# Nanobody design against a Hymenobacter cupin domain-containing protein

Target sequence: MTRSTPAFRPATDLTWEKTAPGVRRTLIAYNDDLLLVKIEFEAGAVGTLHHHAHSQISYVESGEFTVTVGEETRILHAGDSFYAAPNVPHSVMARQAGTLLDSFSPLREDFLPPSK

Starting nanobody, numbered sequentially along its chain: QVQLQESGGGLVQAGGSLRLSCAASGTIISENPMGWYRQAPGKQREWVAGILTNGITNYADFVKGRFTISRDNAKNTVFLQMNSLKPEDTAVYYCNRLRVVGDFKEGPWGKGTQVTVSS

The predicted pose of the binder on its target:
């Protein structure tokens, strides 16, 4: 059986979770193959260097981020994106309060609420 | 128990320089992303600069190249070199761990060190 969200995800249905002081995250939509996440950062908040088997594309909705992918570091602005191939180390640091849209394939099961 | 002791503040004329220090105990600076924050009277505390465990540095936009964060892992100390100071930099400066996605650890704040920039 596949896990999935409903076909339509009005913003009012989204559930936000604090993941650190000044950082919150919501799972916008998913099934076993795809996940879209929105993460809001206060200035100076960090997604520390990590890697995972999931492919990741991230889009800067607002703000500015210092982003490292592999051995390259860039400053990304609203409208910019980065791609982390499977197992490629990456990190982000908000230079201003801002928002990332993160997509993953396959599903990041570690982001789901614990099963009952 | 984490303790953070900031020092190096003072009164300086606009255009001057100061070097702030943050001595840490109960935590290992090289194992934590660290930062400097500041709070002016009547304002919320705001992030100024950060240094990641891999040594990558990042700065708030208002810094505009005037400040440099660094660390000495052997002394377990973080520094902020502040050049070309402006009156709007007047604040109490604090060091602390940066906010990390997925990590709710909040170390206690130190007393901070006052920086006052006169025109």
């Amino acid at each position: 059986m596949t896990r999935s969200t409903p076909a339509f995800r009005p913003a009012t249905d989204l559930t936000w979770e604090k993941t650190a002081p000044g950082v919150r995250r919501t799972l916008i939509a998913y099934n076993d193959d795809l996940l879209l996440v929105k993460i809001e950062f206060e200035a100076g908040a960090v997604g520390t260097l990590h890697h995972h088997a999931h492919s990741q594309i991230s889009y800067v909705e607002s703000g500015e981020f210092t982003v490292t992918v592999g051995e390259e570091t860039r400053i990304l602005h609203a409208g910019d994106s980065f791609y982390a191939a499977p197992n490629v180390p990456h990190s982000v640091m908000a230079r201003q309060a801002g928002t990332l849209l993160d997509s993953f394939s396959p599903l990041r099961e570690d982001f789901l609420p614990p099963s009952k | 128990q984490v303790q953070l002791q900031e020092s190096g503040g003072g009164l300086v004329q606009a255009g001057g320089s100061l070097r702030l220090s943050c001595a840490a105990s109960g935590t290992i600076i090289s194992e934590n992303p660290m930062g400097w924050y500041r709070q002016a009277p009547g304002k919320q505390r705001e992030w100024v600069a950060g240094i990641l465990t891999n040594g990558i540095t990042n700065y708030a936009d208002f810094v505009k190249g005037r400040f440099t964060i660094s660390r000495d892992n052997a002394k377990n100390t973080v520094f902020l070199q502040m050049n070309s100071l402006k009156p709007e930099d007047t604040a109490v400066y604090y060091c602390n761990r940066l906010r990390v996605v997925g990590d709710f650890k909040e170390g206690p704040w130190g007393k901070g060190t006052q920086v006052t920039v006169s025109s």

Every structure and every effect on binding described here is a computational prediction, not a measurement.

## Trial 1

What does Phe104Glu, in the binder's CDR3, do to the starting design?

Predicted binding is about the same, so the starting design remains the parent, the design on which changes are made. Phe104 lies against target Lys18, Thr19 and Ala20. Glutamate keeps only Thr19 and approaches the like charge of target Glu17, while binder Arg99 loses its salt bridge to target Glu42. Binder Trp47 gains contact with target Met93. The aromatic ring appears dispensable.

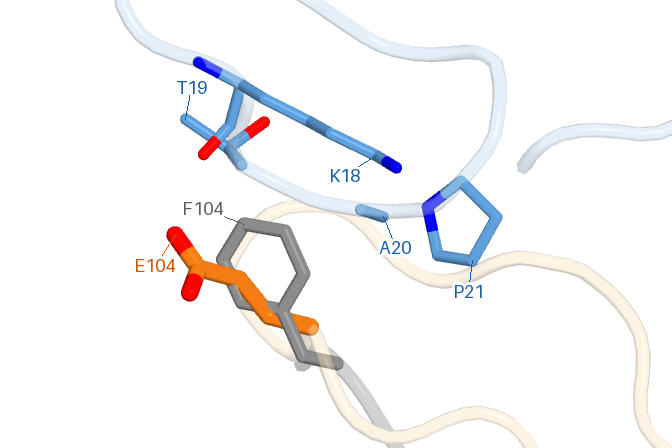
Phe104Glu beside target Lys18, Thr19, Ala20 and Pro21, with the old side chain gray, the new one orange and target residues blue. Dashes in these pictures mark polar contacts in a single prediction; some don't hold up in repeat predictions, and the text doesn't count them.

## Trial 2

How does Ile56Val + Phe104Ser, shrinking side chains in CDR2 and CDR3, compare?

It is predicted to improve binding and becomes the parent. Ile56 rests on target Thr68, whereas valine only grazes Met93. Ser104 just brushes target Thr19, Ala20 and Pro21. Meanwhile, binder Asn58 gains hydrogen bonds to the backbone of target Met93 and Ala94. Less bulk may let the loops settle more comfortably, though neither change can be credited alone.

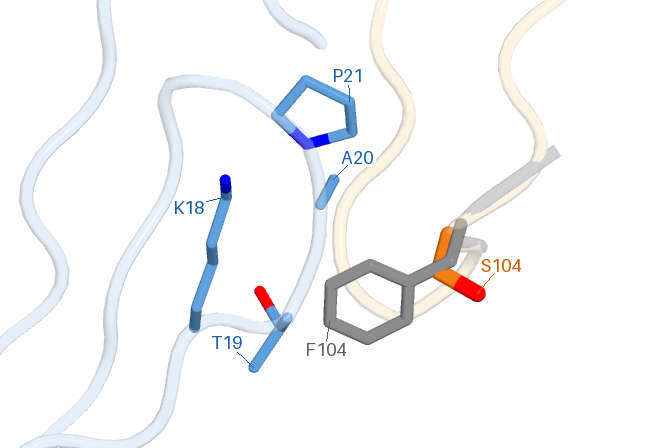
Phe104Ser with target Lys18, Thr19, Ala20 and Pro21.

## Trial 3

What follows from Thr57Ile + Arg99Leu, which makes CDR2 and CDR3 more hydrophobic?

The pair is far inferior by the score and is dropped. Leu99 preserves arginine's contacts with target Pro21 and Ala45 and its backbone hydrogen bond with Val46. Ile57 loses threonine's light touch on target Met93. Next door, binder Asn58 gives up its bonds to the target backbone, and binder Val100 leaves target Val46. New contacts from binder Trp47 and Asp61 apparently do not compensate, but the responsible change is uncertain.

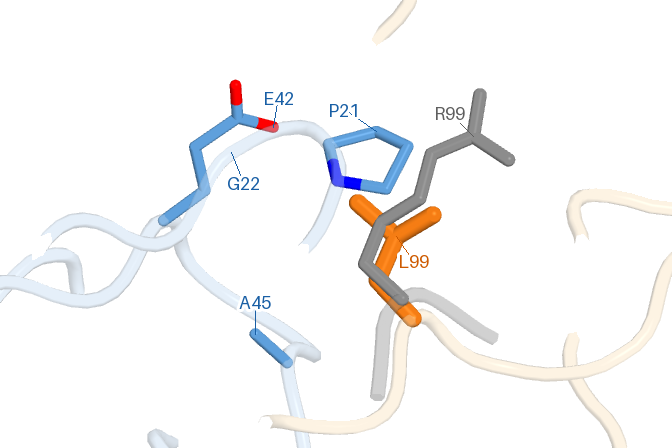
Arg99Leu with target Pro21, Gly22, Glu42 and Ala45.

## Trial 4

What happens when Asn54Asp puts a negative charge in CDR2?

The change is predicted to impair binding, and the parent stays. Asn54 skims target Leu49, while aspartate has no consistent partner. Binder Asn58 again loses its bonds to the target backbone, though it now lies against Thr66, and binder Val100 loses target Val46. A carboxylate is costly to bury near leucine, so the loop may shift in response.

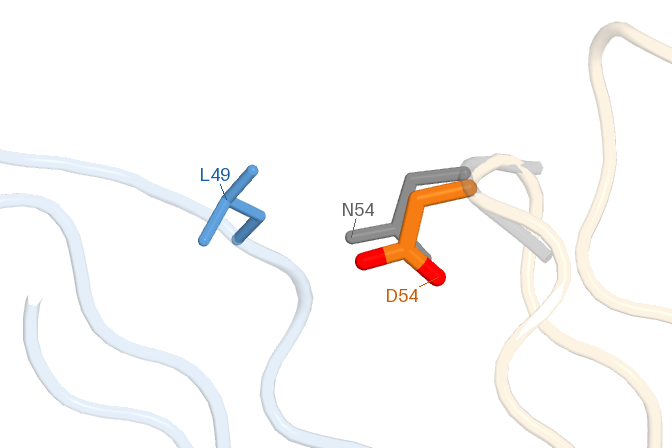
Asn54Asp with target Leu49.

## Trial 5

What is the effect of Asp103Gly + Glu106Arg, replacing two acidic residues in CDR3?

Predicted binding is greatly impaired, so neither change is kept. In the parent, Asp103 pairs its backbone with target Thr19, and Glu106 rests on target Pro21. The variant cannot be placed reliably on the target. Glycine could loosen the pairing, or the charge reversal could disturb the loop, but there are no dependable contacts to decide between them.

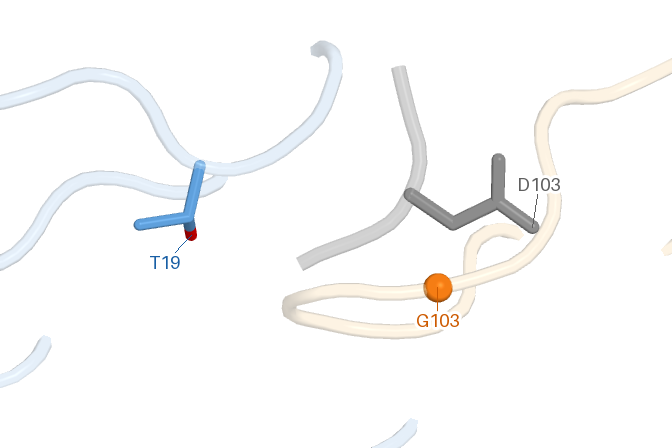
Asp103Gly with target Thr19.

## Trial 6

How does CDR3 respond to Arg99Lys + Gly102Pro?

By the score, this variant is far inferior and is discarded. Its position on the target is uncertain. In the parent, Arg99 and Gly102 form backbone hydrogen bonds with target Val46 and Thr19, respectively. Lysine retains the positive charge, but proline removes a backbone NH and forbids many conformations open to glycine. That makes Pro102 a plausible cause, although it is not tested alone.

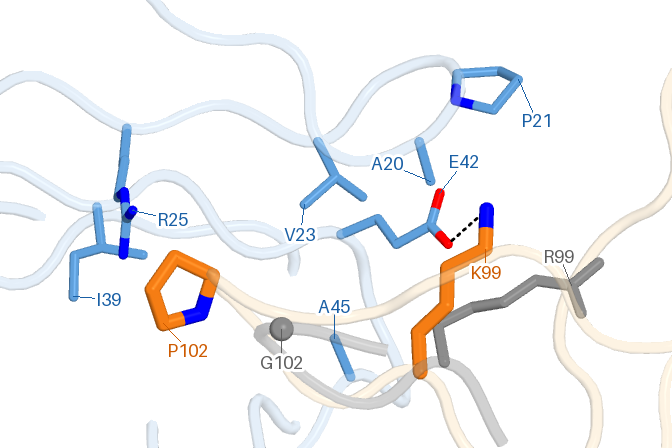
Arg99Lys + Gly102Pro with target Ala20, Pro21, Val23, Arg25, Ile39, Glu42 and Ala45.

## Trial 7

What comes of Asn54Ser + Lys105Leu, in CDR2 and CDR3?

Together they are predicted to impair binding severely, and the parent is retained. No trustworthy arrangement of the complex emerges. The parent's contacts do not explain this, since Asn54 only skims target Leu49 and Lys105 has no lasting partner. Either residue might help shape its own loop.

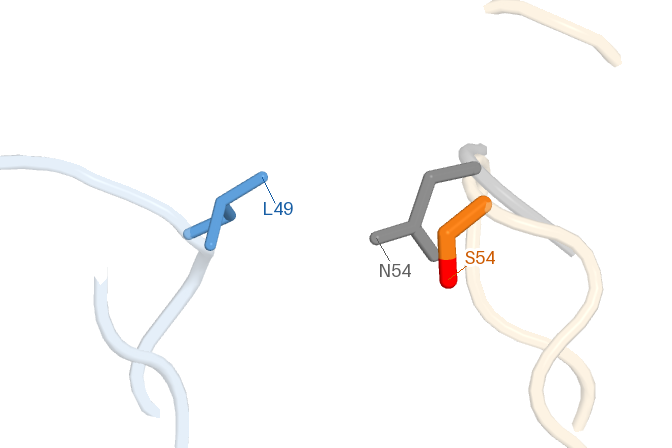
Asn54Ser with target Leu49.

## Trial 8

What does Arg99Pro do in CDR3?

The variant is superior by the score and becomes the parent. Like arginine, proline lies against target Pro21 and Ala45 and forms a backbone hydrogen bond with Val46, which it can do through its carbonyl. With the contacts unchanged, a reasonable inference is that the ring holds the loop in a shape suited to binding. Leucine and lysine, tried earlier in pairs, offer no such restraint.

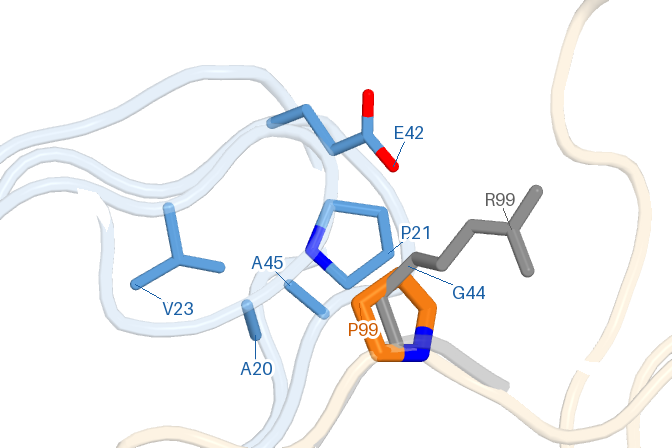
Arg99Pro with target Ala20, Pro21, Val23, Glu42, Gly44 and Ala45.

## Trial 9

How does Asn58Arg + Ser104His, enlarging side chains in CDR2 and CDR3, fare?

It is predicted to impair binding greatly and is set aside. The variant has no well-defined placement. In the parent, Asn58 lies on target Met93 and hydrogen-bonds to Thr66 and the Ala94 backbone. Arginine may be too long here, and it would bring positive charge near target Arg95. Bulk at 104 is a less obvious problem, since the starting design accommodates phenylalanine.

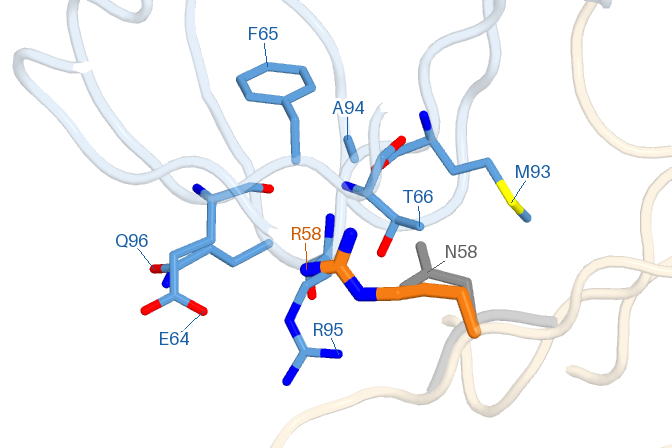
Asn58Arg, laid onto the parent's pose, with target Glu64, Phe65, Thr66, Met93, Ala94, Arg95 and Gln96.

## Trial 10

What about Asn58Gly + Ser104Pro at the same positions?

This pair is predicted to improve binding and becomes the parent. Glycine surrenders asparagine's hydrogen bonds and only grazes target Met93. Pro104 brushes target Thr19, Ala20 and Pro21, just as serine does. The contacts do not explain the gain, but they show that the Asn58 bonds are not essential. Glycine may allow a closer fit, or proline may stiffen CDR3.

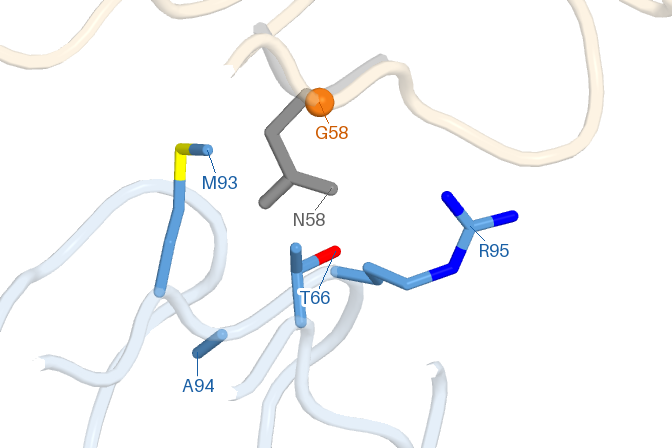
Asn58Gly with target Thr66, Met93, Ala94 and Arg95.

## Trial 11

What results from Val101Trp + Asp103Thr in CDR3?

The result is far inferior by the score, so the parent stands. Val101 nestles among target Val23, Ile39, Phe41 and Gly47. Tryptophan leaves Phe41 and Gly47, reaches Arg25, Leu49 and Phe111, and hydrogen-bonds to Thr19. Both changed positions keep their backbone pairing, but binder Gly102 loses a hydrogen bond to target Thr19. The large ring may fit the hydrophobic patch poorly despite its wider reach, though Thr103 could also contribute.

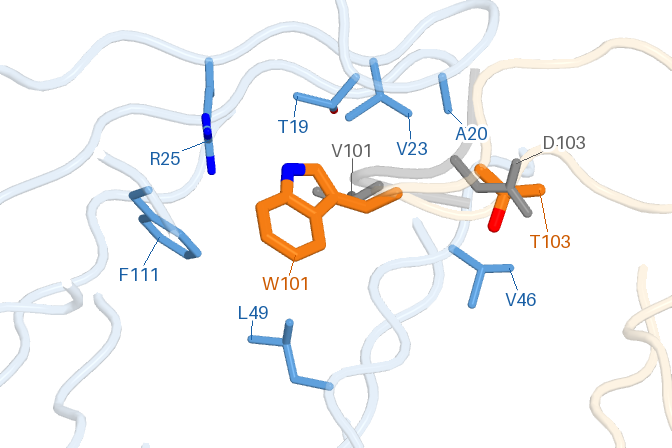
Val101Trp + Asp103Thr with target Thr19, Ala20, Val23, Arg25, Val46, Leu49 and Phe111.

## Trial 12

What does Pro33Ile + Val101Asn, in CDR1 and CDR3, do?

A large impairment of binding is predicted, and the pair is dropped. The complex is too uncertain to read contacts from. Asparagine would put a polar amide among the hydrophobic target residues around Val101, with few side chains to satisfy it. Replacing Pro33, which lightly touches target Val46, could also reshape CDR1.

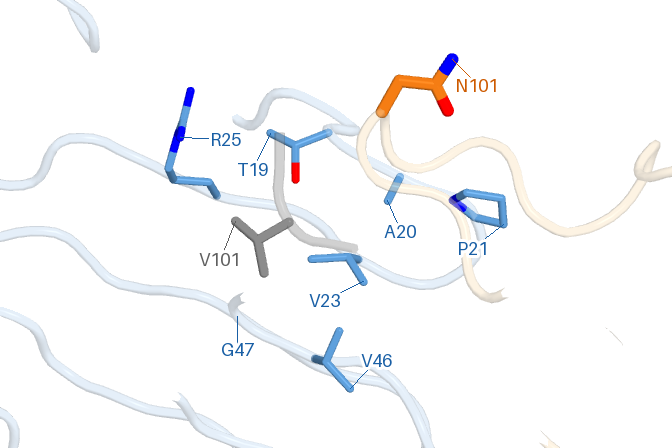
Val101Asn, laid onto the parent's pose, with target Thr19, Ala20, Pro21, Val23, Arg25, Val46 and Gly47.

## Trial 13

What happens when Gly102His adds a side chain within CDR3?

It is predicted to impair binding and is not carried forward. Histidine keeps the backbone pairing with target Thr19, hydrogen-bonds to Arg25 and lies against Arg25 and Phe111. However, glycine's additional bond to Thr19 disappears, and binder Val101 loses target Ile39. Together with the earlier proline variant, this suggests that the loop seats best with glycine's small size and backbone freedom.

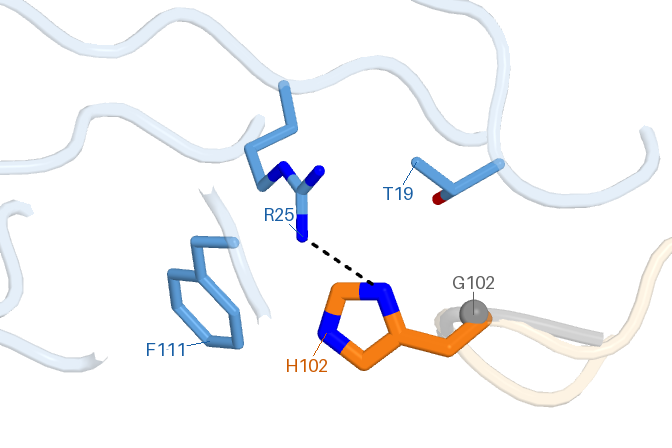
Gly102His with target Thr19, Arg25 and Phe111.

## Trial 14

How does Asp103Glu, a longer acid in CDR3, compare?

The two are about level by the score, and the parent stays. Glutamate keeps the backbone hydrogen bond with target Thr19, which may be why the extra length matters little. Binder Val101 loses target Ile39 here too, so that loss alone probably does not explain the histidine result.

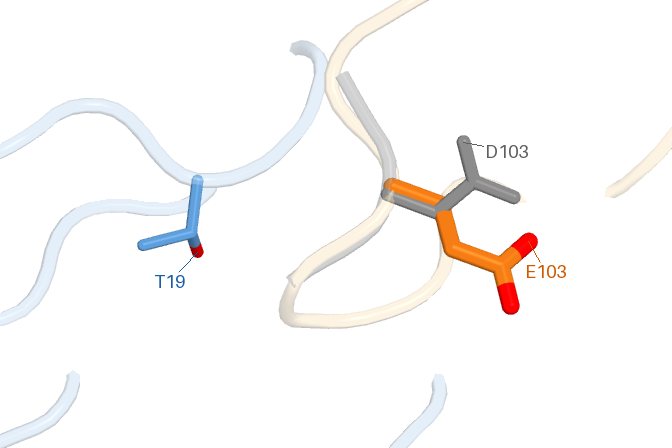
Asp103Glu with target Thr19.

## Trial 15

What is the effect of Pro33Tyr + Gly58Tyr, placing aromatic rings in CDR1 and CDR2?

The variant is far inferior by the score and is discarded. It finds no reliable placement. In the parent, Pro33 and Gly58 just touch target Val46 and Met93, respectively, and a light contact need not mean there is room for a ring. Crowding would fit the earlier results with Ile33 and Arg58, although each comes with a second change.

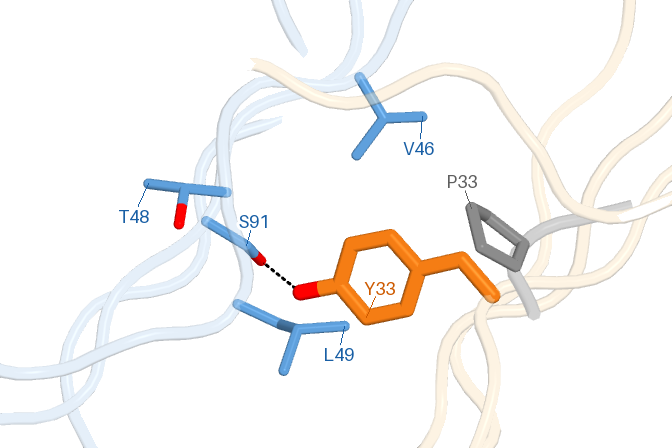
Pro33Tyr with target Val46, Thr48, Leu49 and Ser91.

## Trial 16

What follows when Pro99Arg + Pro104Asp exchanges CDR3 prolines for charged residues?

The exchange is predicted to impair binding, so both prolines stay. Arg99 makes the same contacts as proline, while Asp104 brushes target Thr19 and Pro21 but no longer Ala20. Between them, binder Val101 loses target Ile39 and binder Gly102 loses a bond to target Thr19. A looser loop would account for this and agrees with trial 8, though position 104's share is unknown.

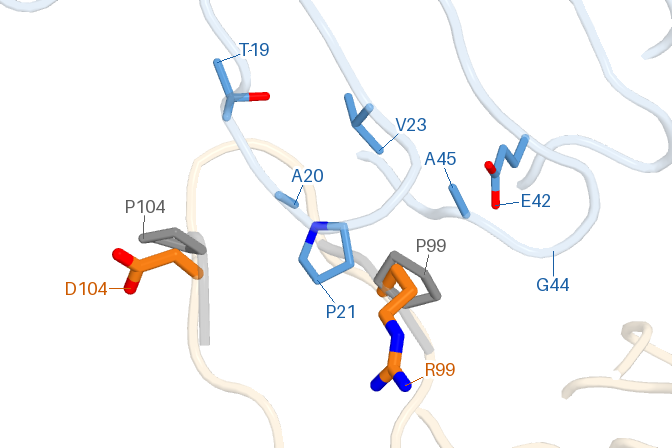
Pro99Arg + Pro104Asp with target Thr19, Ala20, Pro21, Val23, Glu42, Gly44 and Ala45.

## Trial 17

What does Thr57Ser do in CDR2?

Predicted binding is essentially unchanged, and the parent is kept. Both residues only graze target Thr66 and Met93, so threonine's methyl group seems to contribute little. Binder Tyr59 gains a backbone hydrogen bond to target Arg95 without evident benefit.

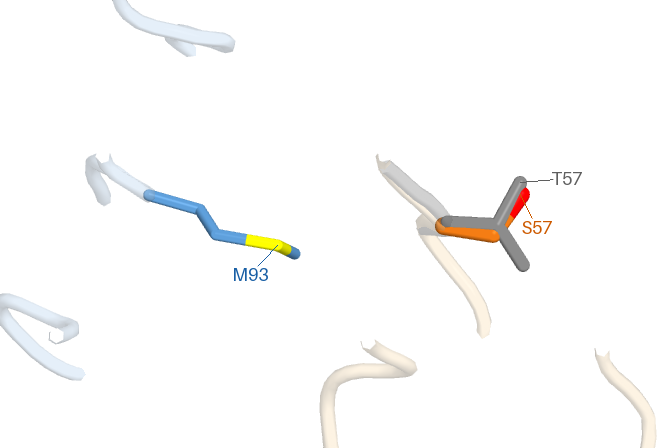
Thr57Ser with target Met93.

## Trial 18

What comes of Tyr59Phe, which removes a hydroxyl in CDR2?

The variant is comparable by the score and is not adopted. Tyrosine lightly touches target Arg95, while phenylalanine hydrogen-bonds to it through the backbone. That bond needs no hydroxyl and, as in the previous trial, brings no clear advantage.

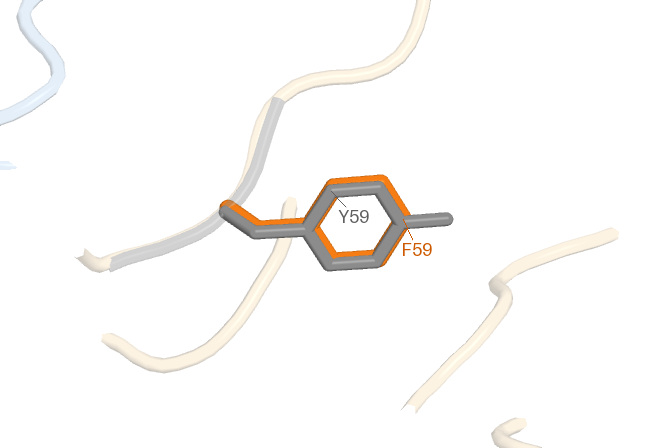
Tyr59Phe, with no target residue close enough to be drawn.

## What the target wants from a binder

The best design comes from trial 10 and carries Ile56Val + Asn58Gly + Arg99Pro + Phe104Pro. It is far superior to the start by the score, and its interface is predicted with confidence.

Final sequence: QVQLQESGGGLVQAGGSLRLSCAASGTIISENPMGWYRQAPGKQREWVAGILTNGVTGYADFVKGRFTISRDNAKNTVFLQMNSLKPEDTAVYYCNRLPVVGDPKEGPWGKGTQVTVSS

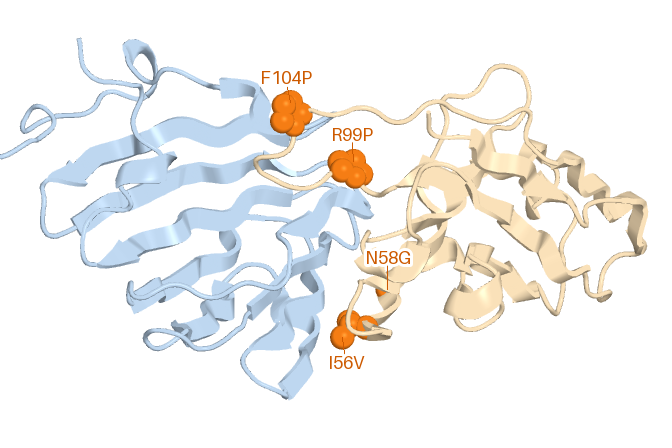
The whole final complex, with the target pale blue, the binder pale orange and side chains that differ from the start as orange spheres.

The predictions favor a CDR3 that pairs its backbone with the target's strands: binder Pro99 and Val101 with target Val46, and binder Gly102 and Asp103 with target Thr19. Proline at 99 and glycine at 102 have support from single changes. Position 101 appears to need a compact hydrophobic side chain against target Val23, Ile39 and Phe41. Either acid serves at 103, and proline suits 104, though it is never tested alone.

Around this core, binder Trp47 lies on target Ala43, Gly44 and Arg95, Leu52 on target Val46 and Met93, and Leu98 on target Val46. Binder Asp61 forms a salt bridge with target Arg95, despite the nearby like charge of target Glu64. These binder positions are never varied, so their requirements remain untested. Binder Glu106 rests on target Pro21, and small residues are favored at binder positions 56 and 58, on evidence from pairs.

The predictions disfavor aspartate at binder position 54 and histidine at 102. Less certainly, they argue against bulk at 33 and 58, and against a large or polar residue at 101. Overall, they favor a well-shaped loop with a snug hydrophobic fit over larger side chains that merely reach more of the target.